Designing an antibody against an FHA domain-containing protein

The target is an FHA domain-containing protein from an endosymbiont of Galathealinum brachiosum.

Target sequence: MIKVSGSSMARIIQSENGQLTRQYFLKENHVSIGRSTTNLIQLDDTVISSNHAEIFIERDHHGNDIYFLMDLNSKNGSFINKDKVSCKQLKHKDRIRFGHQTFTFIDDKEYLKQNNNEKISQ

Starting antibody Fv, numbered sequentially along each chain: VH: EVQLVESGGGLVQPGGSLRLSCSASGFTFNRYYMHWVRQVPGKGLVWISFTTGRNNFKAYADSVRGRFIISRDNAKNTLYLEMNNLRGEDTAVYYCARGLFREGDWGQGTLVTVSS VL: DIQLTQSPDSLAVSLGERATINCKSSQSLLASDRKINLLNWYQQRPGQPPRLLIHWATTRESGVPDRFSGSGFGTDFTLTITSLQAEDVAIYYCQQIYSPPYTFGQGTKLEIK

Computed backbone of the complex, before any changes:
């Protein structure tokens, strides 16, 4: 079970054999992703573009924080739940792929709600 | 108060070059995507280019790719457009704009005229 | 490239009456489950820069009168102006912000009849 740390409201994670192996907290309004060292999330994978994608926070018309994944015209594309995307809202537990790298998007507000509901039902 | 002020427009001959500037104030410049949009007098709006807040990714319309270079200096709160090999069809008012989602702020524009 | 086609190209409407401007996209602009469509509407009065009226197809910008409203889904979008006033004379543009190049519609000129 992954716990919220710091001031981040969301993150992307990787796991192997049920163990967390990588975690990136989405702490800024714009979180750049790519092979280049100038990205906030650097991914060392030859099929990932130097500047591949960006995750950013917006507000919906009810004032709730929502997260978007935007592909920066990458060579091999960005994918959410197997679908190639240009710009799409991320939802809690979405599977994200860049090249050979697959992540799960965790919305910490939704994670905490699920844990609270679990505690109440016990 | 968000303010965007374009400058550097003028008359230039075909094949010439010109650099536009957009001075920004009233917001944290490096947190925002910045765009150039142009408008031929009497015609519609045409998107030209953007750069990300960190200036690490740039995109261009096909009509200007290879001739125009967008850049920004986050220390000076200034957006630039270097225009090379100018053609008659590049004659337009050029606007800078902050972000496309919620902040839709635009400058007043600067006129570029490409004529012999 | 995503193409946006506005209709009509121009219209004349009497003061106090309703104007309707349509924008059709060559592909879906949907970015969430039926809620967020990445399309903006702009007003451009003569001699002025564009002014953002509506973002994400339906959300009115601060300071925009409530007689302006946006609707639509996927590929078909509408800007509606009720109780038309003299200051509403302008050219109106839709723009997709789904993917670069961030194309505009050709514009719709609104005049008072």
């Amino acid at each position: 079970m992954i716990k919220v740390s710091g001031s981040s409201m969301a993150r992307i994670i990787q796991s192997e054999n049920g163990q967390l192996t990588r975690q990136y907290f989405l702490k800024e309004n714009h979180v750049s992703i790519g092979r280049s060292t100038t990205n906030l999330i650097q991914l060392d994978d030859t099929v990932i573009s130097s500047n591949h994608a960006e995750i950013f926070i917006e507000r919906d018309h009810h004032g709730n924080d929502i997260y978007f994944l935007m592909d920066l015209n990458s060579k091999n594309g960005s994918f959410i739940n197997k679908d190639k995307v240009s710009c799409k809202q991320l939802k809690h537990k979405d599977r994200i792929r860049f090249g050979h790298q697959t992540f799960t998007f965790i919305d910490d507000k939704e994670y905490l709600k699920q844990n609270n509901n679990e505690k109440i039902s016990q | 108060e968000v303010q965007l002020v374009e400058s550097g427009g003028g008359l230039v001959q075909p094949g010439g070059s010109l650099r536009l500037s957009c001075s920004a104030s009233g917001f944290t410049f490096n947190r925002y995507y910045m765009h150039w949009v142009r408008q031929v007098p009497g015609k519609g709006l045409v998107w030209i280019s953007f750069t990300t807040g960190r200036n690490n990714f740039k995109a261009y319309a096909d009509s200007v790719r290879g001739r125009f270079i967008i850049s920004r200096d986050n220390a000076k709160n200034t957006l630039y457009l270097e225009m090379n090999n100018l053609r008659g069809e590049d004659t337009a008012v050029y606007y800078c704009a902050r972000g496309l989602f919620r902040e839709g702020d635009w400058g007043q524009g600067t006129l570029v005229t490409v004529s012999s | 490239d995503i193409q946006l086609t506005q209709s009509p190209d121009s219209l004349a409407v009497s003061l106090g009456e309703r104007a309707t401007i349509n924008c059709k996209s060559s592909q879906s602009l949907l970015a969430s489950d039926r809620k967020i469509n990445l399309l903006n509407w702009y007003q451009q009065r003569p001699g002025q820069p564009p002014r953002l009226l509506i973002h994400w197809a339906t959300t009115r910008e601060s300071g925009v009168p409530d007689r302006f409203s946006g609707s639509g889904f996927g590929t078909d979008f509408t800007l509606t102006i009720t109780s038309l006033q003299a200051e509403d004379v302008a050219i109106y543009y839709c723009q997709q912000i789904y993917s670069p190049p961030y194309t505009f519609g050709q514009g719709t000129k609104l005049e008072i009849k």

All structures and binding outcomes here are computed predictions, not measurements.

How does light A31T compare with the starting design? Ala31, in CDR-L1, forms a backbone-to-backbone hydrogen bond with target Gln89.

Result: It probably underperforms by a wide margin. The mutant has no reliable predicted pose. Threonine branches close to the backbone and may crowd this short-range pairing.

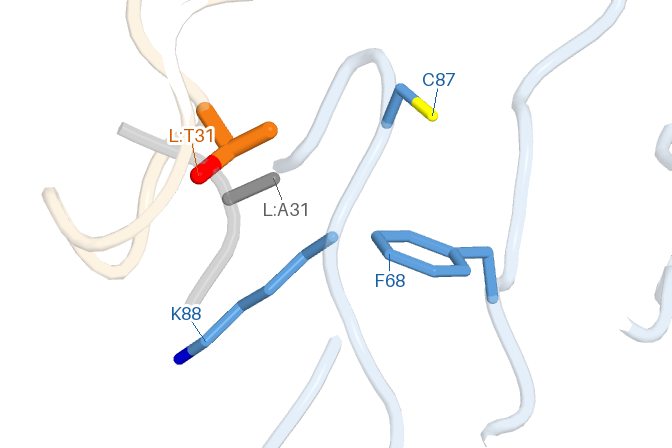
Light A31T with target Phe68, Cys87 and Lys88, showing the old side chain in gray, the new in orange and target residues in blue. Each close-up shows one of several predicted models, with close polar atoms joined by dashes; the text goes by what most predictions agree on, which may be fewer bonds.

Is heavy F57Y predicted to bind more weakly or more strongly than the running best? Phe57, in CDR-H2, rests against target Asn51 and Leu72.

Result: More strongly, the prediction says, and this becomes the running best. Tyrosine keeps both contacts while adding a hydroxyl, which may suit this partly polar patch. Light Ser32 also gains a hydrogen bond to target Gln89, though the link to the change is unclear.

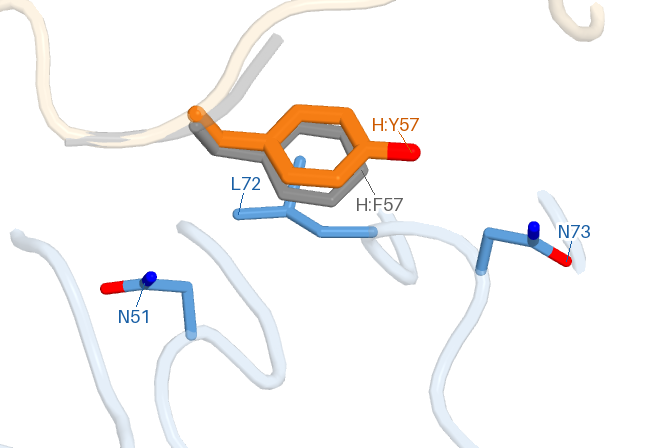
Heavy F57Y beside target Asn51, Leu72 and Asn73.

Is heavy Y33F/R54E/L100F an upgrade or a downgrade? Tyr33 hydrogen-bonds to target Glu54 and lies against it, Phe56 and Met70. Arg54 touches target Leu40, and Leu100 meets target Phe56 and Met70.

Result: A large predicted downgrade, with no dependable pose. Losing the Tyr33 hydroxyl, reversing a charge or crowding the hydrophobic patch could each contribute, but their effects cannot be separated.

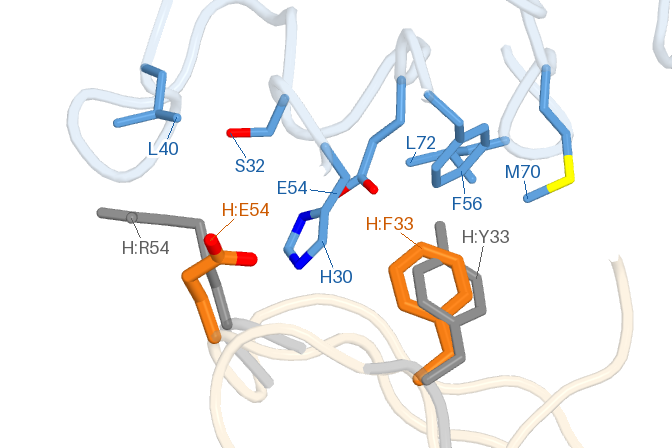
Heavy Y33F and R54E with target residues including Leu40, Glu54, Phe56 and Met70.

Does light D33W strengthen predicted binding? Asp33, in CDR-L1, forms a salt bridge with target Lys91.

Result: No, predicted binding is far weaker, and the model cannot place the antibody with confidence. Tryptophan removes the negative charge and adds considerable bulk, and either could be responsible.

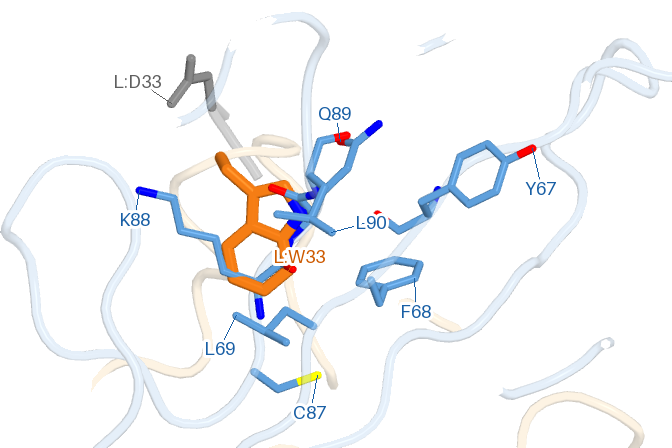
Light D33W with target residues including Phe68, Lys88 and Gln89.

How does heavy R31W with light Y98D/Y102A compare with the running best? Heavy Arg31 touches target Asn29 and makes a backbone hydrogen bond to target His30. Light Tyr98 lies against target Ser86, and light Tyr102 grazes target Met70.

Result: It probably falls far short, and its pose is uncertain. Two aromatic rings leave CDR-L3 while a bulky one enters CDR-H1, so no single change can be blamed.

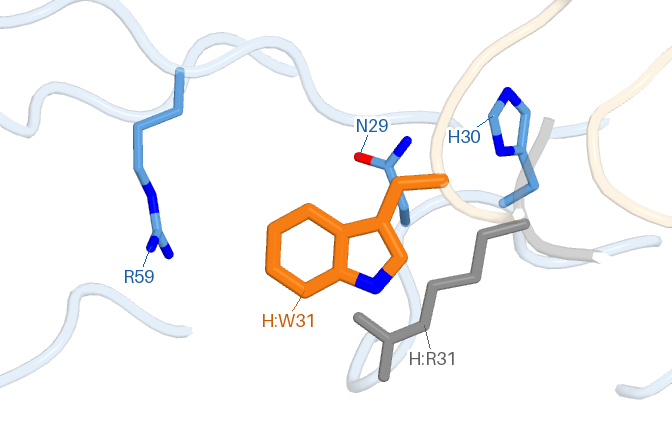
Heavy R31W near target Asn29, His30 and Arg59.

Would light D33M be expected to bind more weakly or more strongly? Asp33 is still paired with target Lys91.

Result: Much more weakly, the prediction suggests, with no convincing pose. Methionine is slimmer and more flexible than tryptophan, yet it fares poorly too. That points to the lost salt bridge more than to bulk.

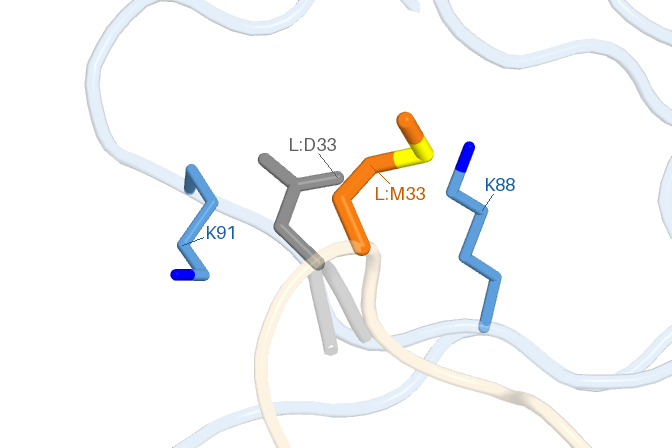
Light D33M beside target Lys88 and Lys91.

Is light W56Y an upgrade or a downgrade? Trp56, in CDR-L2, spans target Glu58, Ile66 and Phe68.

Result: A steep downgrade in the prediction, which yields no trustworthy pose. Tyrosine is also aromatic, but its single ring may cover too little of this largely hydrophobic strand surface.

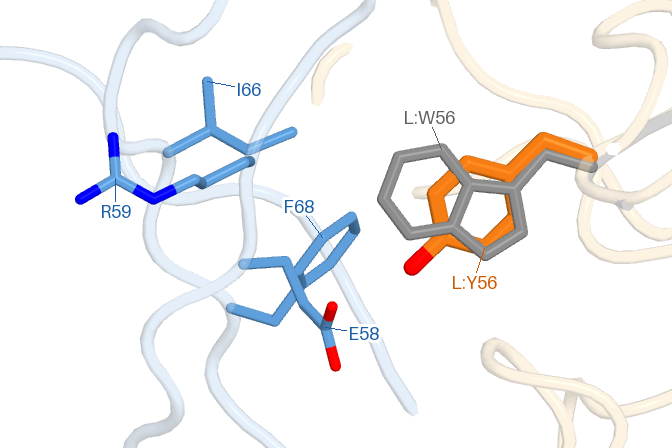
Light W56Y with target Glu58, Ile66 and Phe68.

Does heavy R31E strengthen modelled binding? Arg31, in CDR-H1, contacts target Asn29 and has a backbone hydrogen bond to target His30.

Result: No, predicted binding stays about the same, and Arg31 is kept. Glutamate retains the His30 bond and loses the Asn29 contact. A backbone bond needs no particular charge, which may explain why the reversal is tolerated.

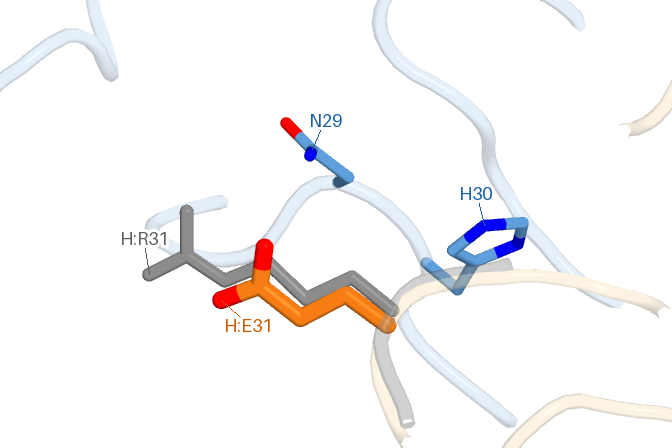
Heavy R31E beside target Asn29 and His30.

How does light Y98I measure up to the running best? Tyr98, in CDR-L3, sits against target Ser86.

Result: It probably matches it, so Tyr98 stays. Ile98 shows a backbone hydrogen bond to Ser86 in place of the packing. The aromatic ring appears dispensable, at least when another hydrophobic side chain replaces it.

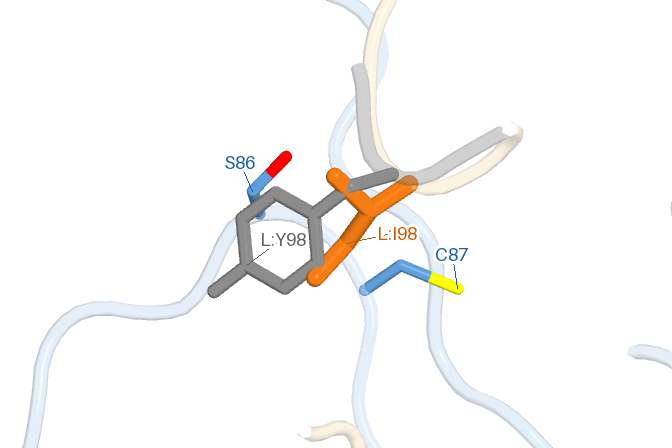
Light Y98I next to target Ser86 and Cys87.

Is heavy Y57W predicted to bind more weakly or more strongly? Tyr57 nestles against target Asn51 and Leu72.

Result: Far more weakly, by prediction, and no clear pose emerges. This site accepts phenylalanine and tyrosine, so tryptophan's double ring may be too large or the wrong shape.

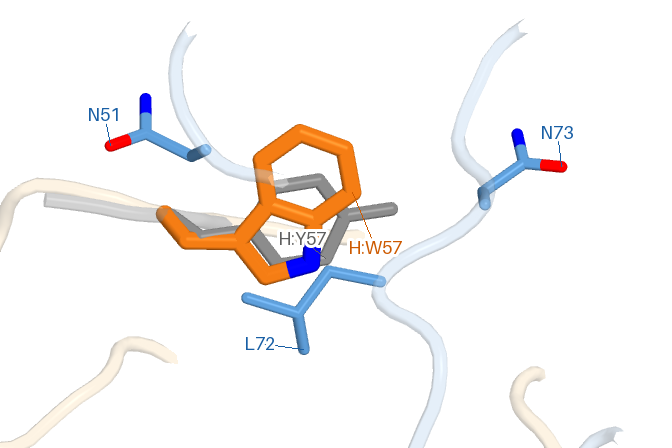
Heavy Y57W with target Asn51, Leu72 and Asn73.

Is heavy G53A an upgrade or a downgrade? Gly53, in CDR-H2, has no consistent contact with the target.

Result: A predicted upgrade, and it joins F57Y in the running best. Ala53 now touches target His30. Its methyl group plausibly fills a small gap, and it may also make the loop less flexible.

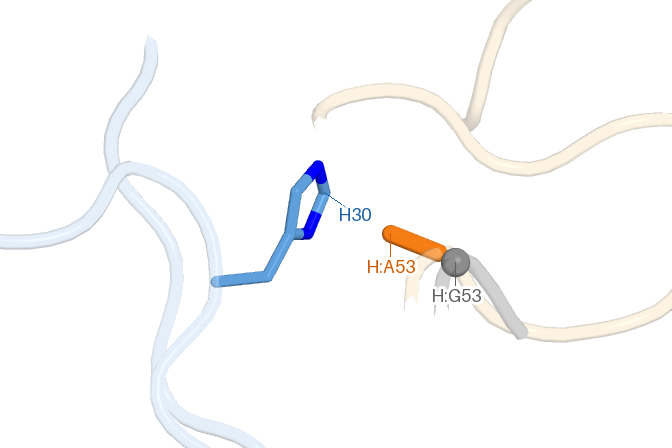
Heavy G53A beside target His30.

Does light S99A strengthen predicted binding? Ser99, in CDR-L3, only brushes target Ser86.

Result: No, modelled binding is roughly unchanged, and Ser99 remains. Alanine makes the same faint contact, suggesting that the serine hydroxyl contributes little.

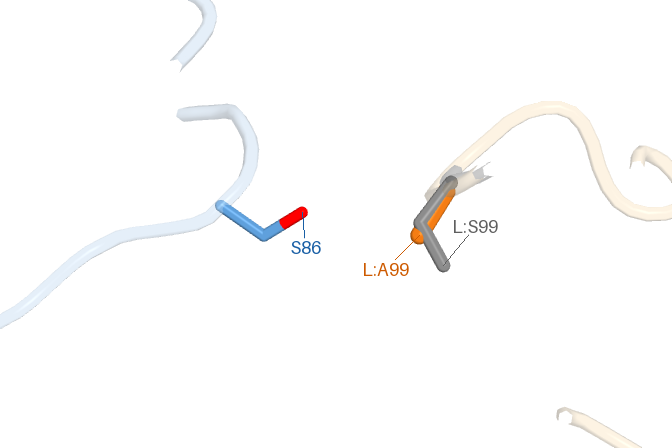
Light S99A near target Ser86.

How does heavy Y57M with light D33S/Y98N compare with the running best? Heavy Tyr57 contacts target Leu72, light Asp33 pairs with target Lys91, and light Tyr98 leans on target Ser86.

Result: It probably does much worse, and the model settles on no firm pose. The missing salt bridge is a plausible cause, given the single changes at light 33, but the two lost rings may also matter.

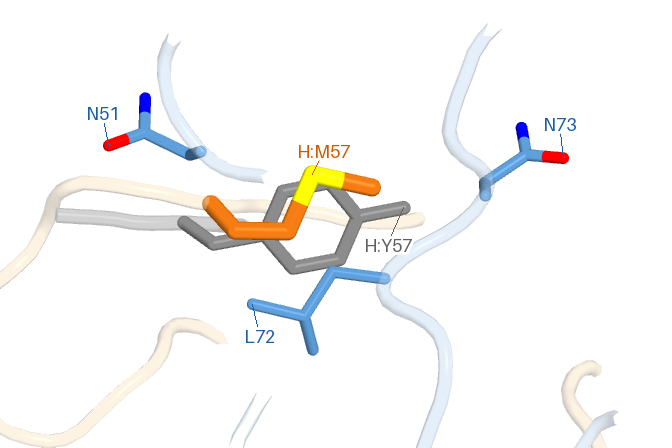
Heavy Y57M with target Asn51, Leu72 and Asn73.

Would heavy R54K/F101M with light P100I be expected to bind more weakly or more strongly? Heavy Arg54 hydrogen-bonds to the backbone of target Thr38 and touches target Leu40. Heavy Phe101, in CDR-H3, sits against target Phe56, Phe68 and Cys87. Light Pro100 makes no lasting contact.

Result: More strongly, according to the prediction, and all three changes enter the running best. Lys54 gives up the arginine's contacts and just grazes target Glu28. Met101 keeps all three partners, and Ile100 reaches target Asn73. The added contact or methionine's flexible fit could help, but no mutant isolates either.

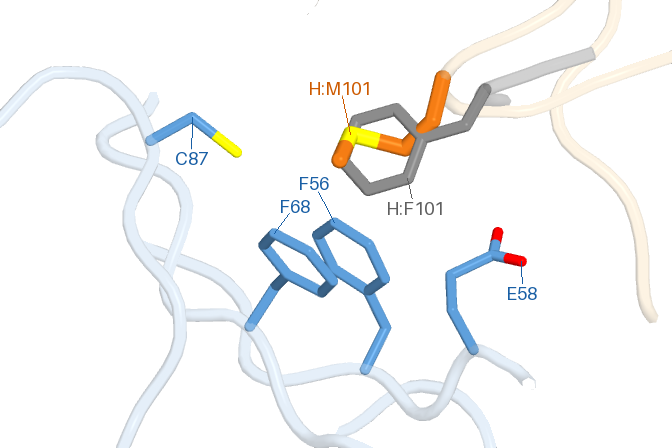
Heavy F101M among target Phe56, Glu58, Phe68 and Cys87.

Is heavy R31N an upgrade or a downgrade? Arg31 meets target His30 through a backbone hydrogen bond.

Result: Neither, as the prediction is a sideways move, and Arg31 stays. Asparagine preserves the bond. Positive, negative and neutral polar side chains all seem acceptable here, consistent with the backbone doing the work.

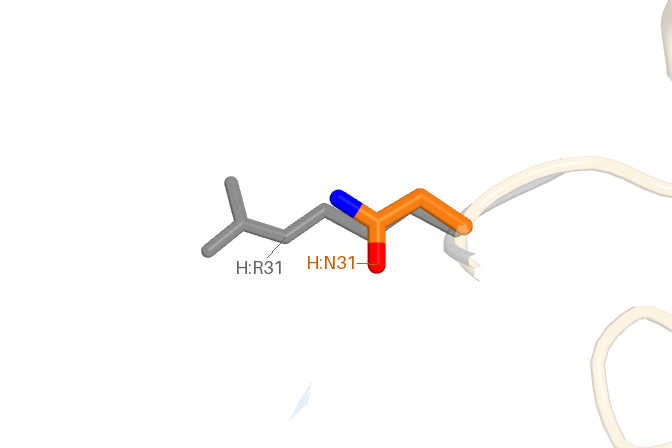
Heavy R31N, with no target residue close enough to be drawn.

The best design overall carries heavy G53A/R54K/F57Y/F101M and light P100I. It is predicted to bind far better than the start, with a confidently modelled interface in which heavy Tyr57 also hydrogen-bonds to the backbone of target Leu72.

Final sequence: VH: EVQLVESGGGLVQPGGSLRLSCSASGFTFNRYYMHWVRQVPGKGLVWISFTTAKNNYKAYADSVRGRFIISRDNAKNTLYLEMNNLRGEDTAVYYCARGLMREGDWGQGTLVTVSS VL: DIQLTQSPDSLAVSLGERATINCKSSQSLLASDRKINLLNWYQQRPGQPPRLLIHWATTRESGVPDRFSGSGFGTDFTLTITSLQAEDVAIYYCQQIYSIPYTFGQGTKLEIK

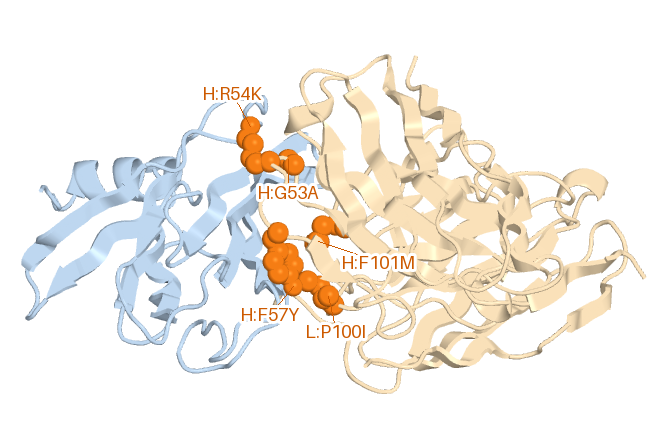
The whole final complex, with the target in pale blue, the binder in pale orange and side chains that differ from the start as orange spheres.

What does this target want from a binder? The predictions favor hydrophobic cover for its strands: light Trp56 over target Ile66 and Phe68, with heavy Leu100 and Met101 across target Phe56, Phe68, Met70 and Cys87. They also favor a small light Ala31 for backbone pairing with target Gln89, and an acidic light Asp33 opposite target Lys91. Heavy Tyr33 hydrogen-bonds to target Glu54 and heavy Arg102 forms a salt bridge with target Glu58, though neither is tested alone.

In CDR-H2, the predictions prefer alanine at heavy 53 against target His30 and tyrosine at heavy 57 against target Asn51 and Leu72. Heavy 31 and light 98 and 99 allow some variation without predicted gain. The changes to avoid are branching at light 31, removing the charge at light 33, shrinking the ring at light 56 and enlarging the ring at heavy 57.